The target was hydroxymyristoyl-ACP dehydratase from Aeromonas.

Target sequence: MDSSLLPALLARQVTSDGVQLLLHLSADLPWFAGHFPGAPLLPGVTQLQLAIHFARAEKLFTGEFQGMDQLKFQRPLRPDDRCWLILRAHGDGQLRFEYRLGSAEDVDTLPLASNGRVKLS

Starting nanobody, numbered sequentially along the chain: QVQLVESGGGLVQAGGSLRLSCAASGSISIFNIMGWYRQAPGKQRELVAAIEVVGEEFYADSVKGRFTISRDNAKNTVYLQMNSLKPGDTAVYYCNLMELQLFSVGEYWGQGTQVTVSS

The two are predicted to dock like this:
């Protein structure tokens, strides 16, 4: 895994049911090319894959992707945005993720960009 | 190795409707985006609409309210319902599939289907 192809991790906080990660979405990241020229956005499928990747790196689960639901995409995430990725695991083979736009440490004050549920092994 | 087969193009009067289909076959990542681009003579290829496997839809401003994209994930098939067609919609319409893995991006194009809107 080449970490230079991932969003930069600027901060990490442990929470009661998981972790929250402050990310910098460098404009150079490969997923912005082609999605879409003139108005690049972080793809929803990429938001899901990053949530799974970081949750696995944080050891919040041990399994393989089985499905997804309850997905909502309300605000775009754009090149050079900073956002918090909030990851919550409840020990039932489910991962909940949430992206919040901005870098303030009180993440609940930040606008919600997207959220969803991932089913794992 | 992904193959895209488009259908549904043709000649239609202004105000009419067409439905485009594109079926993808081969080894396709479950994390993909399918969509339609168009290119009129002398113009750059432009996004018309796209839909991610996760359901997120995107539309060019020029087609919002008139075109609807949808997909059948089990068949890896994308549809474009084009209503209220205008002569300015005349173009070759191309199906596109983008495979997004964290460390690789694949992109595939169909051969194109002509849509002609007569005034």
């Amino acid at each position: 895994m080449d970490s230079s192809l991932l969003p930069a991790l600027l901060a990490r906080q442990v929470t009661s049911d998981g972790v929250q990660l402050l990310l910098h979405l460098s404009a150079d990241l490969p997923w912005f090319a082609g999605h879409f020229p003139g108005a690049p956005l972080l793809p929803g499928v990429t938001q899901l894959q990053l949530a799974i990747h970081f949750a696995r790196a944080e050891k919040l689960f041990t399994g393989e992707f089985q499905g997804m639901d309850q997905l909502k995409f309300q605000r775009p995430l754009r090149p050079d945005d900073r956002c918090w990725l909030i990851l919550r695991a409840h020990g039932d083979g489910q991962l909940r993720f949430e992206y919040r736009l901005g870098s303030a440490e009180d993440v609940d004050t930040l606008p919600l960009a997207s959220n969803g549920r991932v089913k794992l092994s | 190795q992904v193959q895209l087969v488009e259908s549904g193009g043709g000649l239609v009067q202004a105000g009419g409707s067409l439905r485009l289909s594109c079926a993808a076959s081969g080894s396709i990542s479950i994390f993909n985006i399918m969509g339609w681009y168009r290119q009129a003579p002398g113009k750059q290829r432009e996004l018309v609409a796209a839909i991610e496997v996760v359901g997120e839809e995107f539309y060019a401003d020029s087609v919002k309210g008139r075109f609807t994209i949808s997909r059948d994930n089990a068949k890896n098939t994308v549809y474009l319902q084009m209503n209220s067609l205008k002569p300015g919609d005349t173009a070759v319409y191309y199906c596109n599939l983008m495979e997004l893995q964290l460390f690789s991006v694949g992109e595939y194009w169909g051969q194109g289907t002509q849509v002609t809107v007569s005034s």

All structures and binding effects described here were predicted by a model, and experiments might show something different.

The first variant combined V53M and F58V in the binder's CDR2 with F103L in CDR3. V53 had only grazed the target's V45 and M68, while F58 had rested against its H35, F36 and L41, and F103 against its M1, L5 and L6. The variant was predicted to bind much more weakly, so the starting design remained the incumbent. No reliable pose emerged. Shrinking two aromatic side chains may have removed useful packing, but their effects could not be separated from that of V53M.

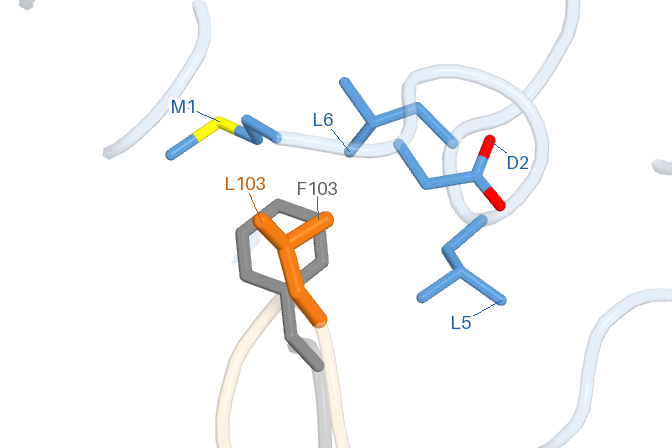
F103L beside target M1, D2, L5 and L6, with the old side chain in gray, the new one in orange and target residues in blue. Dashes in these pictures mark polar contacts in a single prediction; the discussion ignores those that don't recur across predictions.

Next came E52D and L100Y. In CDR2, E52 had hydrogen-bonded to target H35 and to the backbone of G44 and V45. In CDR3, L100 had touched target P43 and V45, and its backbone had bonded to Q49. The pair underperformed badly in silico, leaving the binder's placement uncertain. Aspartate keeps glutamate's charge but is one carbon shorter, so it may have fallen short of the target backbone. Tyrosine may also have been too bulky.

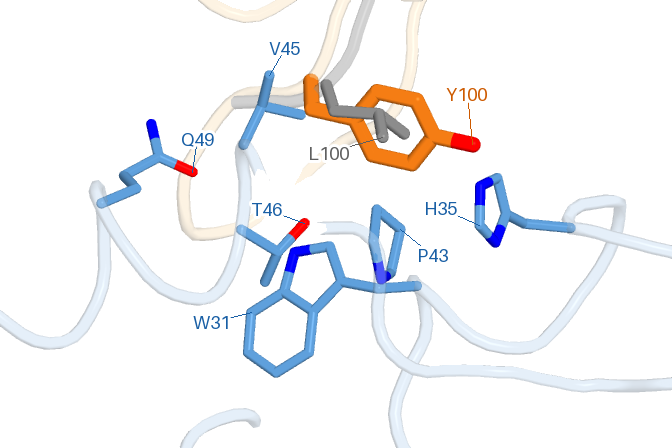
L100Y among target W31, H35, P43, V45, T46 and Q49.

The CDR1 substitutions F31N and N32D were tried with V54I in CDR2. F31 had lain against target V45, L48, Q49 and F65, N32 had skimmed V45, and V54 had nestled among target G44, V45, M68, L71 and F73. The modelled interaction became far weaker, with no trustworthy structure to inspect. One plausible cause was placing a small polar amide where a ring had covered a mostly hydrophobic surface.

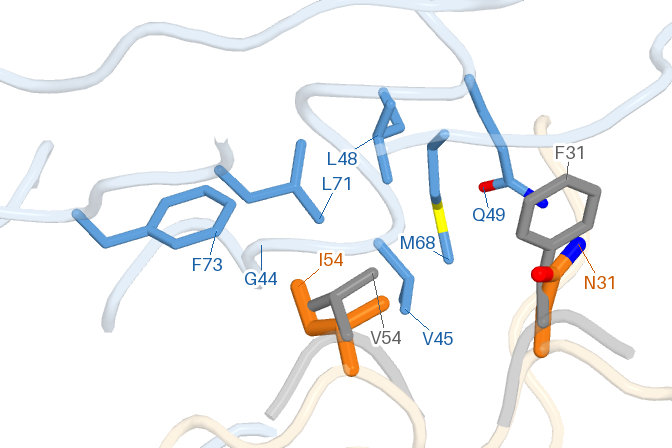
V54I and F31N with target G44, V45, L48, Q49, M68, L71 and F73.

L100F and L102F put two rings into CDR3. L100 had contacted target P43, V45 and Q49, while L102 had packed against target W31, Q49, L50 and H53 and made a backbone hydrogen bond to W31. This change was expected to hurt. F100 kept the old contacts and added target W31, but F102 touched only M1 and H53 and lost the hydrogen bond. The larger residue at 102 seemed to fit the leucine's site poorly.

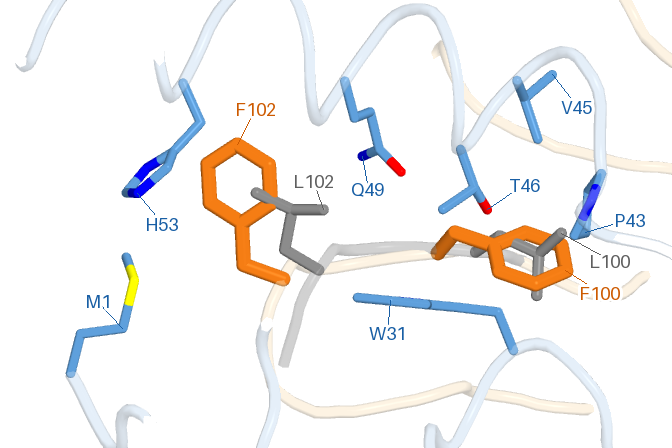
L102F and L100F near target M1, W31, P43, V45, Q49 and H53.

Another variant joined I30L and I33L in CDR1 with E52D. I30 had touched target F65, I33 had touched H35 and V45, and E52 had bonded to H35 and the G44–V45 backbone. Predicted binding was much weaker, and the complex could not be modelled with confidence. All three substitutions were chemically conservative, which suggested that branching or reach mattered at one or more of these positions.

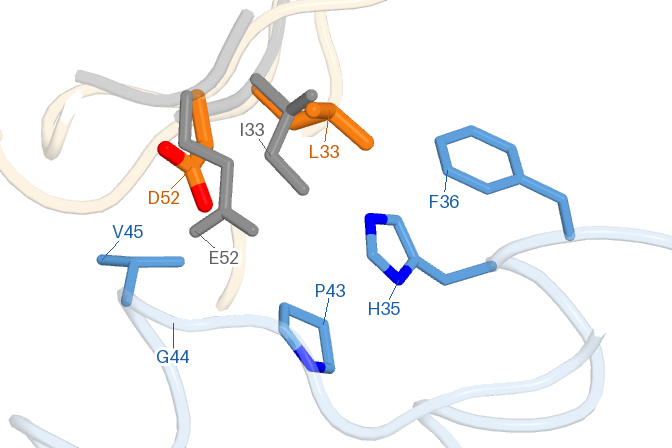
E52D and I33L alongside target H35, F36, P43, G44 and V45.

F58Y was then paired with M98K in CDR3. F58 had covered target H35, F36 and L41, and M98 had leaned on target G34. This variant was predicted to bind more tightly and became the incumbent, carrying both substitutions forward. Y58 still packed against F36 and L41, K98 only brushed G34, and binder E52 lost its hydrogen bond to H35. These contacts did not explain the gain, and neither substitution was tested alone.

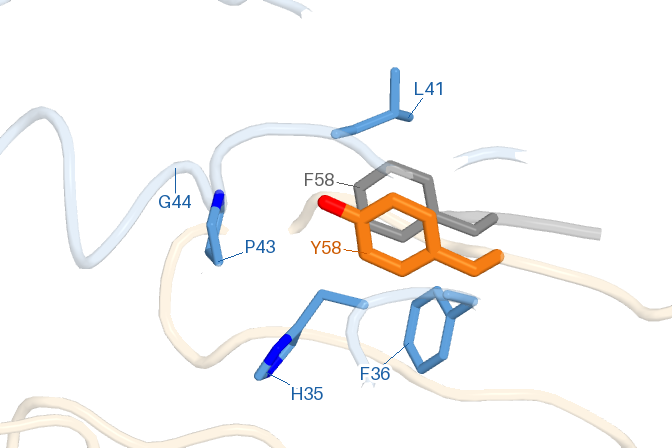
F58Y next to target H35, F36, L41, P43 and G44.

On that background came F31K, E52D and V54M. F31 had contacted target L48, Q49 and F65, E52 had held the target's G44–V45 backbone, and V54 had occupied the neighbouring patch that includes M68, L71 and F73. The variant greatly underperformed the incumbent in silico and gave no dependable pose. A charge on a hydrophobic surface, a shortened acid and a longer side chain at 54 were all possible causes.

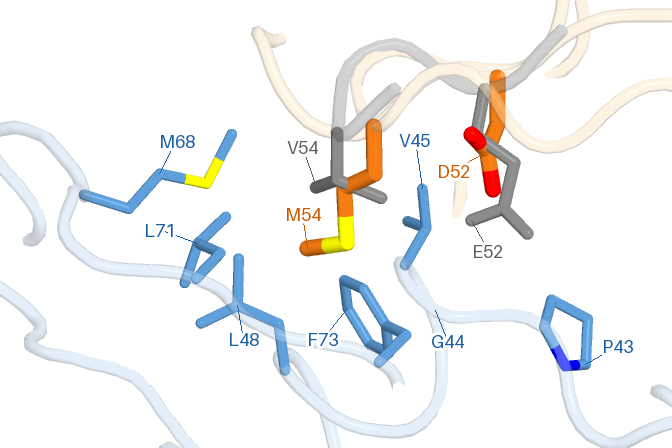
V54M and E52D with target P43, G44, V45, L48, M68, L71 and F73.

E52H and L100Q altered two residues that had both touched target P43, with E52 also bonding to the G44–V45 backbone and L100 packing against V45. Together they were expected to hurt severely. No new contacts could be assigned reliably. Histidine probably could not reproduce the way a carboxylate accepts hydrogen bonds from adjacent backbone amides, and glutamine would have brought a polar group to a nonpolar contact.

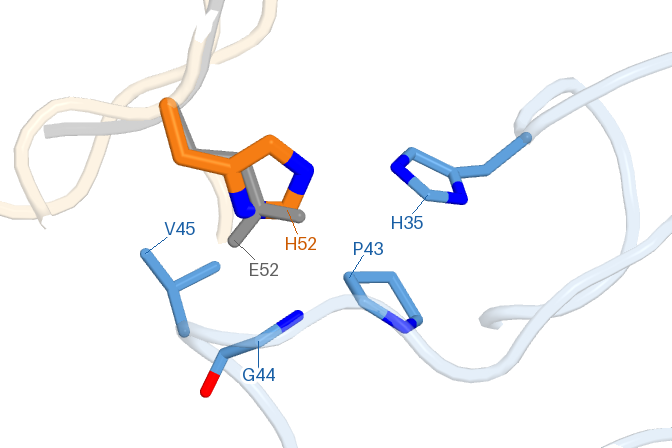
E52H beside target H35, P43, G44 and V45.

The next variant carried E52M, Y58I and F103W. E52 had supplied the bonds to the target backbone, Y58 had met target F36 and L41, and F103 had met target M1, L5, L6 and H53. The modelled interaction got much weaker, and the binding geometry was unresolved. Methionine has roughly glutamate's length but lacks its hydrogen-bonding oxygens, a likely cost, although either of the other substitutions could have contributed.

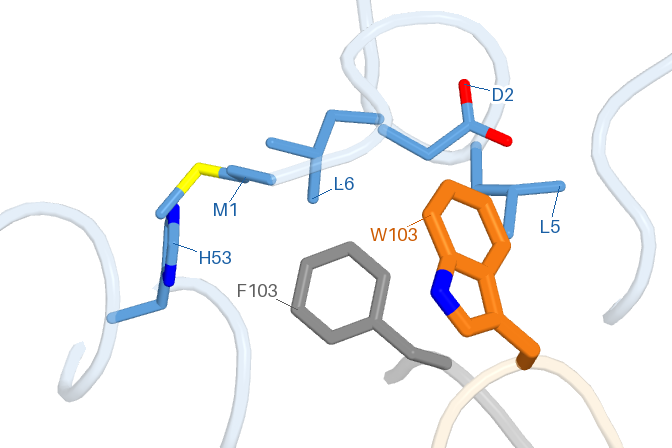
F103W, overlaid on the incumbent's pose, near target M1, D2, L5, L6 and H53.

I33H was combined with E52D. I33 had sat against target H35, P43 and V45, beside the stretch of backbone that E52 bound. The variant was predicted to bind far more weakly, again without a credible pose. Every replacement of E52 had fared badly, which pointed to a need for both its reach and its carboxylate. That remained an inference, because other substitutions had always come along, here a polar ring in place of isoleucine.

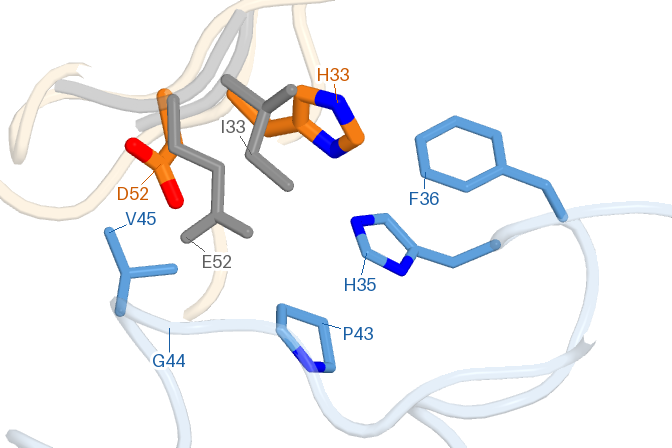
E52D and I33H among target H35, F36, P43, G44 and V45.

L100I and F103Y followed in CDR3. L100 had packed against target P43 and V45, and F103 against target M1, L5, L6 and H53. The pair outperformed the incumbent in silico, and both were kept. I100 touched target V45 and T46 and retained its backbone bond to Q49, while Y103 touched M1 and L5. Binder K98 gained a hydrogen bond to the backbone of target G34, and the backbone of binder Q101 gained one to target W31, although L102 stopped packing against that tryptophan. The two substitutions may have settled the loop into a better position for hydrogen bonding.

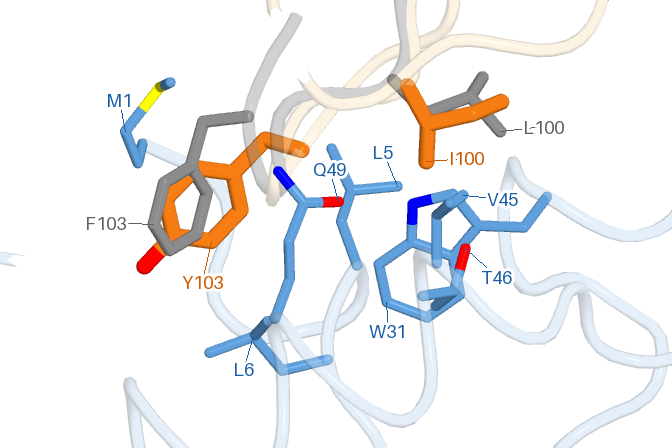
L100I and F103Y with target M1, L5, L6, W31, V45, T46 and Q49.

F31I was tried with V105Y in CDR3. Binder F31 had spanned target V45, L48, Q49 and F65, and V105 had rested on target W31. These substitutions were expected to hurt considerably. I31 no longer reached L48, and Y105 found no stable contact. Binder I33 lost target H35, I100 lost T46, and K98 lost its bond to G34. Added packing by E52 and L102 apparently could not offset this wider loosening.

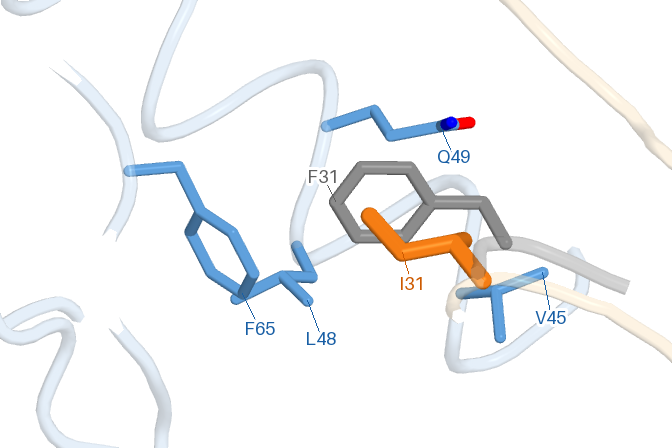
F31I facing target V45, L48, Q49 and F65.

F31I appeared again, now with Y103W. F31 had covered the same patch, and Y103 had touched target M1 and L5. The modelled interaction weakened sharply. I31 kept only target V45 and Q49, and W103 kept only M1. The binder again lost the K98 bond to G34 and the I100 contact with T46, and V105 left target W31. Both F31I variants suggested that hydrophobicity could not replace the ring's breadth, though neither isolated the substitution.

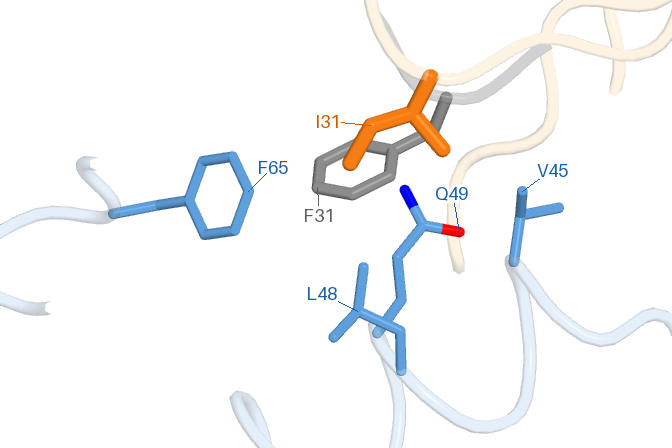
F31I in this variant, with target V45, L48, Q49 and F65.

V53L and V54E changed neighbours in CDR2. V53 had made only glancing contact with target V45, whereas V54 had engaged G44, V45, M68, L71 and F73. In silico, the variant underperformed by a wide margin. L53 picked up target M68, but E54 retained only M68 and L71. The likely problem was the cost of stripping water from a carboxylate to place it among nonpolar side chains.

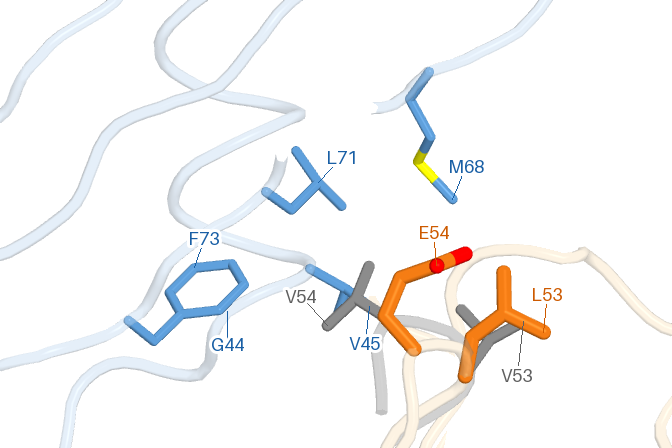
V54E and V53L near target G44, V45, M68, L71 and F73.

V53S and V54I were combined with Y103T. As before, V53 had skirted target V45, V54 had sat in the hydrophobic patch, and Y103 had lain on target M1 and L5. This set was expected to help, and all three entered the incumbent. S53 remained peripheral, I54 exchanged target M68 for L48, and T103 touched L5 and L6. Binder L102 gained target M1, while I33 lost V45. Isoleucine may have fitted the patch better by extending valine's branched shape, though the credit could not be divided. Its presence here suggested that F31N or N32D had driven the earlier loss involving V54I.

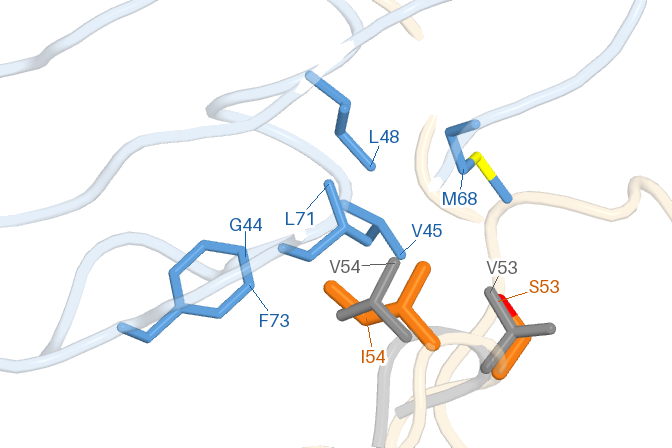
V54I and V53S among target G44, V45, L48, M68, L71 and F73.

Q101D came with T103F, which restored the starting residue at 103. The backbone of Q101 had bonded to target W31, and T103 had touched target L5 and L6. The variant was predicted to bind more weakly. F103 added target M1, and binder L102 traded M1 for target W31 and L50, but D101 lost the backbone bond and merely grazed W31 and Q49. The K98 bond to target G34 and the I100 contact with T46 also disappeared, suggesting a shift in the loop that outweighed the added packing.

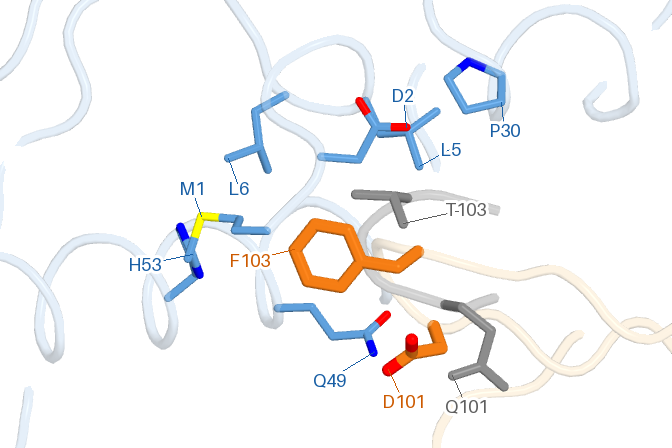
T103F and Q101D beside target M1, D2, L5, L6, P30, Q49 and H53.

F31L, I54K and L102I changed one residue in each CDR. F31 had contacted target V45, Q49 and F65, and I54 had contacted G44, V45, L48, L71 and F73. L102 had touched target M1, L6, Q49 and H53, with a backbone bond to W31. The modelled interaction became far weaker, and no convincing pose was found. Like glutamate before it, lysine at 54 probably put a charge in an unsuitable place, although the other substitutions may have added to the loss.

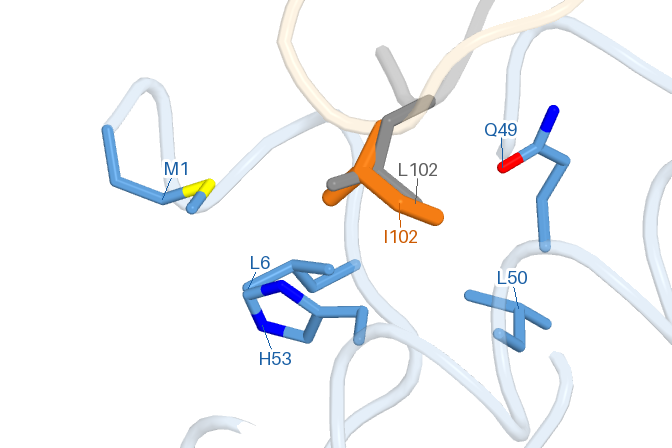
L102I with target M1, L6, Q49, L50 and H53.

The best design overall was therefore the incumbent carrying V53S, V54I, F58Y, M98K, L100I and F103T relative to the start. It was predicted to bind much more tightly than the starting nanobody, and its interface was modelled with confidence.

Final sequence: QVQLVESGGGLVQAGGSLRLSCAASGSISIFNIMGWYRQAPGKQRELVAAIESIGEEYYADSVKGRFTISRDNAKNTVYLQMNSLKPGDTAVYYCNLKEIQLTSVGEYWGQGTQVTVSS

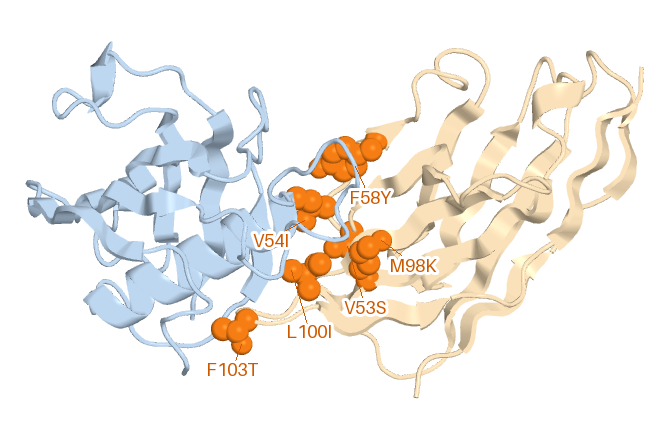
The whole final complex, with the target in pale blue, the binder in pale orange and side chains that differ from the start as orange spheres.

Taken together, the predictions favored a binder that held the target's G44–V45 backbone with glutamate at 52 and surrounded it with well-fitted hydrophobic residues. These were phenylalanine at 31 against target V45, Q49 and F65, a branched nonpolar residue such as isoleucine at 54 against L48, L71 and F73, and an aromatic ring at 58 over F36 and L41. In CDR3, they favored lysine at 98 bonding to target G34, isoleucine at 100 and leucine at 102, with the loop's backbone bonding to target Q49 and W31. Binder positions 53 and 103 accepted small polar residues.

The predictions disfavored variants that replaced E52, put a charge at 54, removed the ring at 31 or 58, placed aspartate at 101, or introduced rings at 100, 102 or 105 or tryptophan at 103. Because every variant changed several residues, each of these preferences was inferred from combinations.